# Designing a minibinder against a phage tail tube assembly chaperone

The binder covers a mostly helical surface on a phage tail tube assembly chaperone from Limosilactobacillus. Methionines and aromatic rings give this patch a nonpolar middle, bordered by charged side chains.

Target sequence: MEIYVKLFDKKFNVNVTNKVFRETMLAQKAFAEMNNTAGKSDAEIFDTSIAANKQAVNYLKDTLKLTKKQTDALDNMDFDETMSTANYVCYRAMGMSDEQIEAEKEKVAEDPKK

Starting binder, 87 residues: SSLFELRPELANLAVSIVSKLTKELGVTDPEDIDDLHVEIIRLSWQYGMAAAEAGDDSEEAQNKTRKDFSEDAIELFKKLVEEINAQ

The two are predicted to dock like this:
Amino acid sequence: MEIYVKLFDKKFNVNVTNKVFRETMLAQKAFAEMNNTAGKSDAEIFDTSIAANKQAVNYLKDTLKLTKKQTDALDNMDFDETMSTANYVCYRAMGMSDEQIEAEKEKVAEDPKK
Amino acid sequence: SSLFELRPELANLAVSIVSKLTKELGVTDPEDIDDLHVEIIRLSWQYGMAAAEAGDDSEEAQNKTRKDFSEDAIELFKKLVEEINAQ
Repeated sequence: MEIYVKLFDKKFNVNVTNKVFRETMLAQKAFAEMNNTAGKSDAEIFDTSIAANKQAVNYLKDTLKLTKKQTDALDNMDFDETMSTANYVCYRAMGMSDEQIEAEKEKVAEDPKK
Repeated sequence: SSLFELRPELANLAVSIVSKLTKELGVTDPEDIDDLHVEIIRLSWQYGMAAAEAGDDSEEAQNKTRKDFSEDAIELFKKLVEEINAQ
């Protein structure tokens, strides 16, 4: 499938192989672990956030087949934007269309509480 | 909340279920634990897709989705562990 990635202002051709599918699931695991802070020490929270960011960077590199230059550029990009981009690619890899993602975001925007 | 928020909530629930059940059932091989995460998180996505297709954004429907997912996730996890132990 072809996807536009705003972070790079480029279109990428993504082939959802068994490897990409597994990496998508493990990226979702890492994001869930970062978001679940219950019962964790401060050190564990920092470590899971660092690990989740590393997982997101590796996921984008492998799934989008980033060049070394693009991969190195991620070091200078915003953390939250990097994480949201990786999550967007996960959603597309799992079969959500841009229209489906946008429709769900519009519901959140209409009820912006929290 | 919304169906967009439900997907990450189901993924969080999947990770919590795997964490709890790996400890209870004594699964220690890191590769097996990763495989279990992949399958239970896959199930969470199937439930998220079904919820989106149904279009019912009510709190009651979302609670039912979380409950049904949790019950199926626990059953699937135990089946997969039995398959691991049968190898």

The binder's first helix reaches target A32, Y91 and E104, while its second lies across target F21, R22, M25, L26 and K29. Structures and outcomes alike are computed, with every effect coming from a comparison of predicted complexes rather than a measurement. Each mutant is made from the working design, the best so far, which stays in place unless a mutant beats it.

## P8G and A11Q

In the first helix, binder P8 grazes target Y91, and A11 grazes target A32. With both mutated, predicted binding drops sharply. Q11 hydrogen-bonds to target Q28, but G8 has no steady contact. Glycine's flexibility may weaken the helix enough to outweigh the new bond.

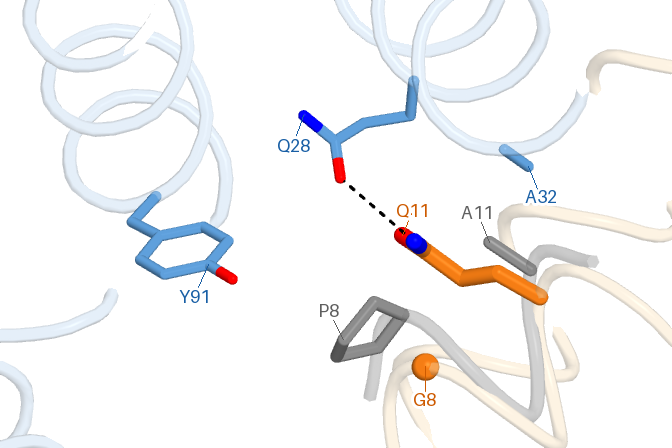
A11Q and P8G, with old side chains gray, new ones orange, and target Q28, A32 and Y91 blue. The close-ups each come from a single predicted structure, whose polar contacts are dashed; a bond that most other predictions lack is treated as absent in the text.

## A11F, E31D, D35Q and H37Y

Binder A11 and E31 lightly touch target A32 and R22 respectively, D35 forms a salt bridge with R22, and H37 rests against target K29. The modelled effect on binding is strongly negative. No reliable pose emerges. Removing the salt bridge is one plausible cause among several.

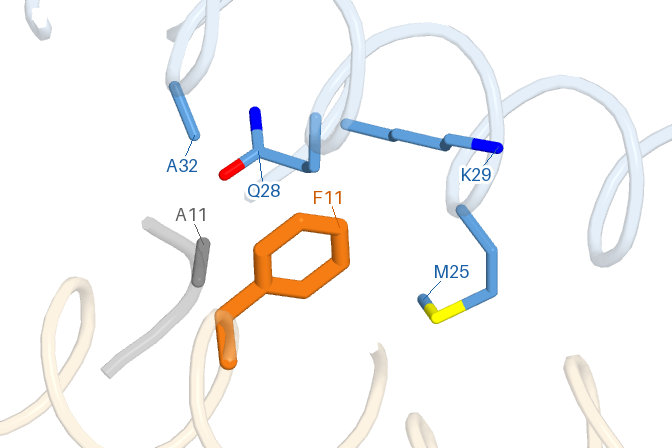
A11F beside target M25, Q28, K29 and A32.

## H37L and A52L

In the second helix, binder H37 meets target K29, and A52 skims target E104. Against the mutant, the working design has a large predicted advantage. The mutant's placement is uncertain. Leucine may suit the charged lysine neighbour less well than polar histidine does, though A52L could also be responsible.

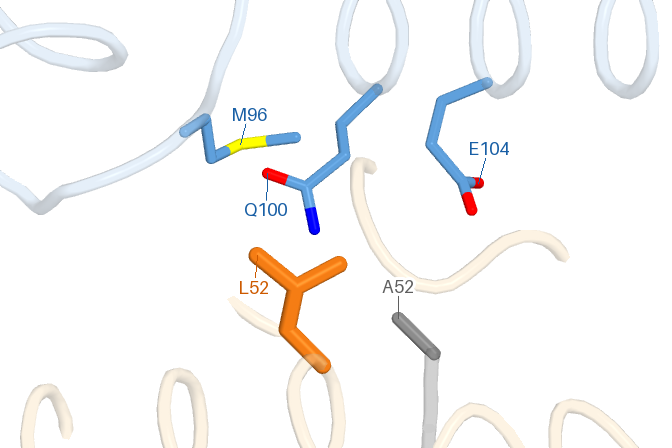
A52L near target M96, Q100 and E104.

## P8T and V38K

Binder P8 brushes target Y91, while V38 nestles among target R22, M25 and L26. Set against the working design, this mutant is predicted to bind far more weakly. It finds no dependable pose. A lysine at 38 would put positive charge beside an arginine and two nonpolar residues, probably a poor match.

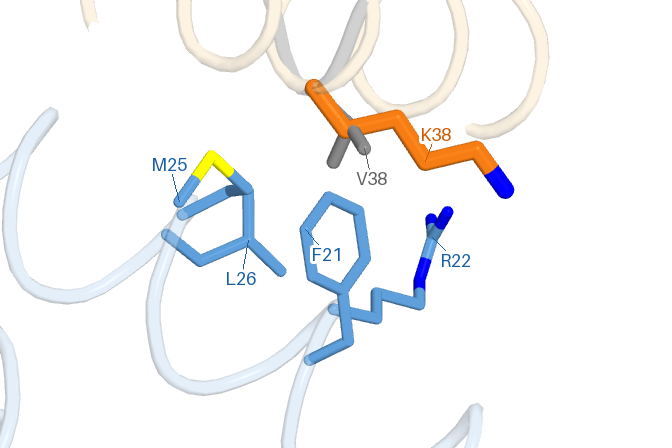
V38K laid onto the earlier pose, with target F21, R22, M25 and L26.

## L3Y, E5D, N12H and E31M

Binder N12 lies against target A32, while L3 grazes target E104 and K107, E5 grazes V108, and E31 grazes R22. Modelled binding falls steeply. The binder shifts: D5 meets target M96, H12 keeps A32, and binder F4 loses E104. These contacts do not single out a cause.

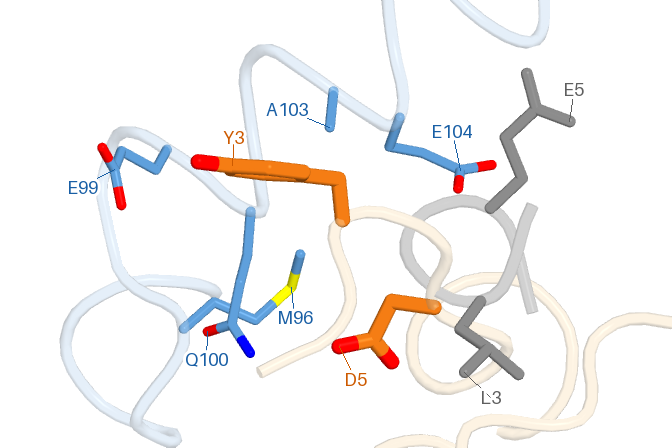
L3Y and E5D near target M96, Q100 and E104, with the old binder laid onto the new pose.

## F4E and I41L

Binder F4 sits against target Y91, E104 and K105, and I41 against target M25 and K29. The predicted effect on binding is positive, and both mutations enter the working design. E4 gives up Y91 but keeps the other two partners, and its backbone hydrogen-bonds to that of E104. L41 preserves the old contacts. Glutamate may suit the nearby K105, but neither mutation is tested alone.

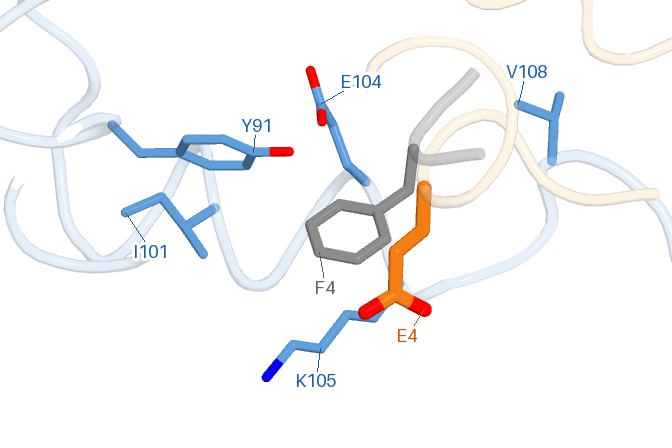
F4E beside target Y91, E104 and K105.

## L3Y, R7K, H37Y and V38Q

Binder L3 skims target E104, while R7 forms a salt bridge with it and lies along target Y91 and M96. Binder H37 covers target K29, and V38 covers R22, M25 and L26. The computed binding comparison heavily favors the working design. No trustworthy pose results. Losing arginine's broad charged tip or valine's nonpolar fit could each contribute.

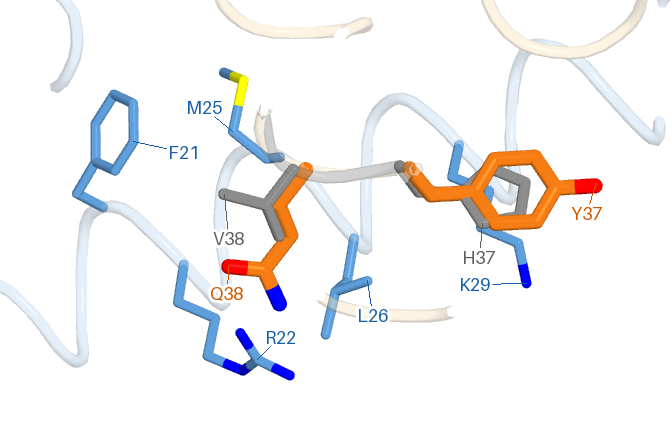
V38Q and H37Y laid onto the earlier pose, with target R22, M25, L26 and K29.

## L3Y and A11L

Binder L3 and A11 make only glancing contact with target E104 and A32 respectively. The mutant's predicted binding is far inferior. L11 settles against target Q28 and A32, but Y3 only grazes target K107. Binder E4 loses its backbone bond and target K105, and R7 loses target M96. The bulky tyrosine may be disturbing its neighbours.

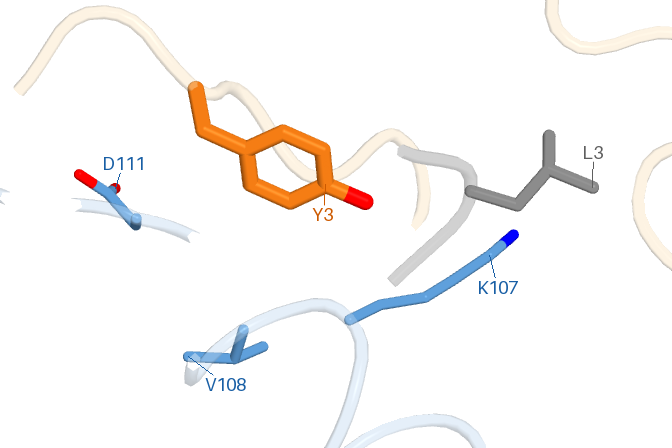
L3Y near target K107, V108 and D111, with the old binder laid onto the new pose.

## L41Y and R42W

Binder L41 touches target M25 and K29, and R42 touches target F21. Predicted binding holds about steady, so neither mutation is kept. In a shifted pose, Y41 hydrogen-bonds to target Q28, and W42 spreads over F21, M25 and M94. Binder E4 gains a salt bridge with target K107 but loses its backbone bond, and E5 nears the like-charged target D111. Gains and losses may cancel.

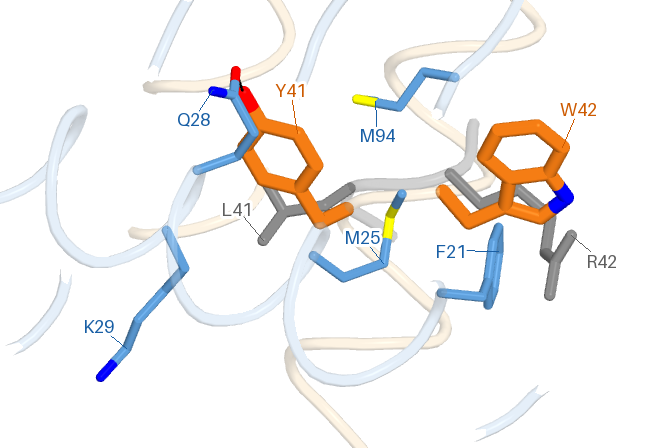
L41Y and R42W with target F21, M25, Q28, K29 and M94.

## E31D and L41K

Binder E31 brushes target R22, while L41 leans on target M25 and K29. The expected effect on binding is severely negative. The binder cannot be placed reliably. Lysine at 41 probably fits badly between a nonpolar methionine and another positive charge, although E31D may contribute.

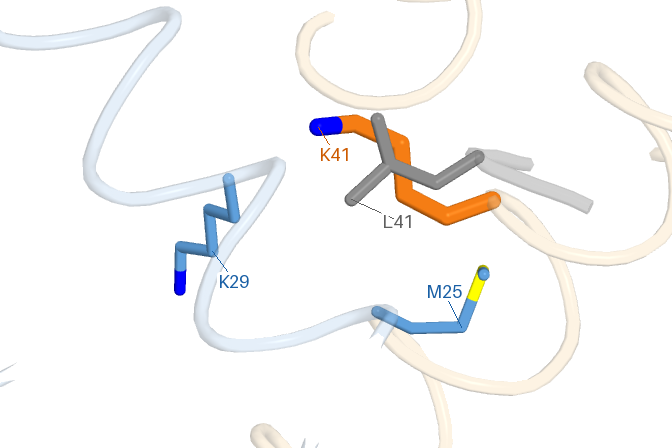
L41K beside target M25 and K29.

## L3I and R7Q

Binder L3 grazes target E104, whereas R7 pairs with its charge and contacts target Y91 and M96. In predicted binding, the advantage goes to the working design. I3 gains a backbone hydrogen bond with E104, but Q7 only skims Y91, and binder E4 loses its own backbone bond. The missing salt bridge is a likely cost.

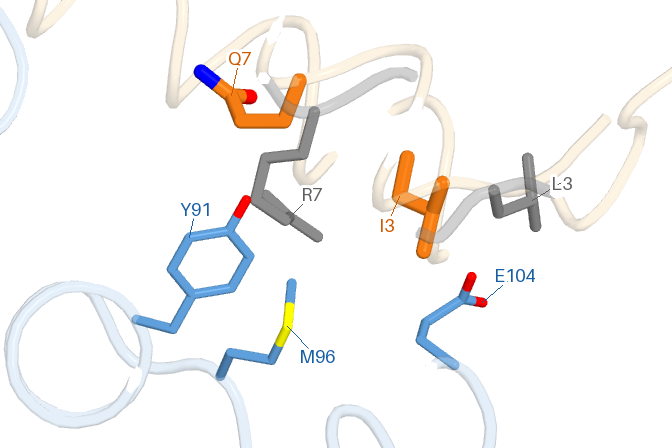
R7Q and L3I with target Y91, M96 and E104.

## N12Q and S19N

In the first helix, binder N12 rests on target A32, and S19 has no steady partner. The mutant's modelled binding is superior, and both mutations are carried forward. Q12 reaches target N35 as well as A32, N19 brushes target E33, and binder V15 also gains E33. The longer amides may help this helix meet the target.

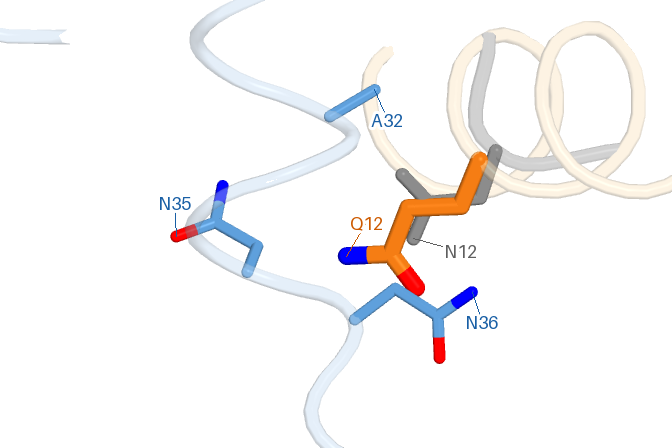
N12Q beside target A32, N35 and N36.

## E4D, E31Y, V38D and G55Y

Binder E4 contacts target E104 and K105, E31 skims R22, and V38 sits among R22, M25 and L26. G55, in a binder loop, has no lasting contact. Computed binding drops greatly, and no credible pose remains. Charge at 38 again accompanies a loss, suggesting that this spot resists either sign.

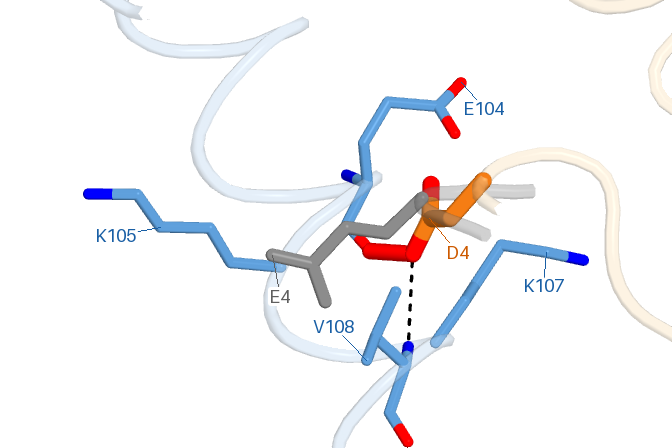
E4D near target E104, K105, K107 and V108.

## L3K, D34W, V38Y and D57W

Binder L3 now rests on target E104, D34 on L26, and V38 on R22, M25 and L26. Binder loop residue D57 grazes target K107 and V108. The predicted effect on binding is strongly negative. Both tryptophans find contacts, but the pose shifts, the salt bridge from binder D35 to target R22 breaks, and L41 leaves target M25. Added bulk may displace the second helix.

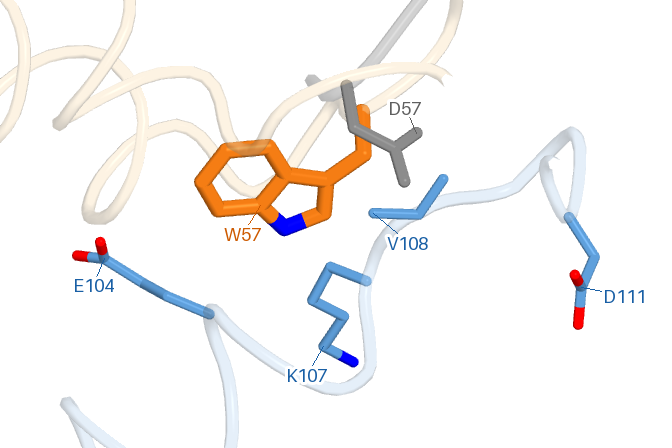
D57W with target E104, K107, V108 and D111.

## P8L, A11L, L25Y and L41I

Binder P8 and A11 skim target Y91 and A32 respectively, L25 has no steady contact, and L41 touches target M25 and K29. The predicted binding advantage goes to the mutant, which becomes the working design. L11 fits against target Q28 and A32. Binder Q12 trades target N35 for a hydrogen bond to the A32 backbone, and V15 loses A32. Contacts at 8, 25 and 41 are unchanged.

Leucine may fill space at 11 and steady the helix at 8. Since A11L earlier fared poorly alongside L3Y, any benefit seems to depend on context.

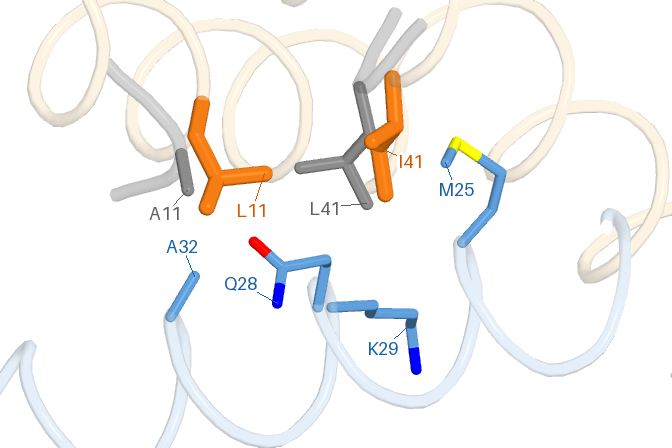
L41I and A11L with target M25, Q28, K29 and A32.

## R7H and L11R

Binder R7 hydrogen-bonds to target Y91 and forms a salt bridge with E104, while L11 covers target Q28 and A32. The mutant's computed binding is much inferior. H7 offers only a hydrogen bond to E104, R11 loses A32, and binder Q12 loses its bond to the A32 backbone. New contacts from binder W45 and M49 apparently cannot compensate.

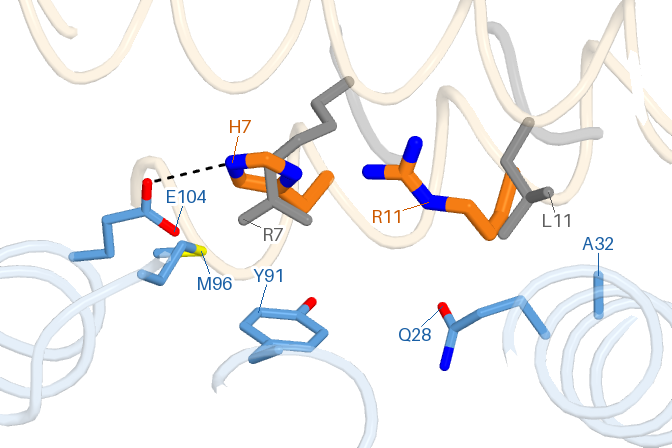
L11R and R7H with target Q28, A32, Y91 and E104.

## What this target wants

The best design is the P8L, A11L, L25Y and L41I mutant, predicted to bind far better than the start. Overall it carries F4E, P8L, A11L, N12Q, S19N and L25Y, with isoleucine restored at 41.

Final sequence: SSLEELRLELLQLAVSIVNKLTKEYGVTDPEDIDDLHVEIIRLSWQYGMAAAEAGDDSEEAQNKTRKDFSEDAIELFKKLVEEINAQ

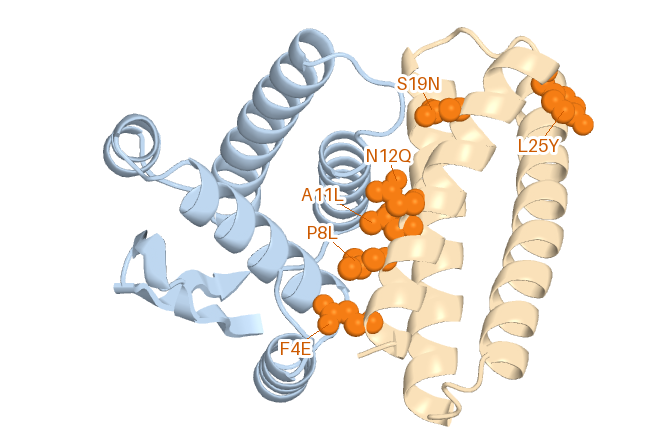
The final complex, with the target pale blue, the binder pale orange and side chains that differ from the start as orange spheres.

Because every mutant combines changes, preferences at single positions are inferences. On the binder's first helix, the predictions favor arginine at 7 for target Y91 and E104, and leucine at 11 with glutamine at 12 around target A32. Glutamate at 4 is accepted, though it ends up near the like-charged E104.

On the second helix, they favor compact, nonpolar V38 and isoleucine or leucine at 41 over target M25. Around these, binder D35 pairs with target R22, H37 rests on K29, and R42 meets F21. The aromatic binder W45, never varied, covers target Y91, M94 and M96.

The predictions argue against polarity or bulk at 38, lysine at 41, tyrosine at 3, and replacing R7 or H37. They also give little reward for new contacts that come at the expense of established ones.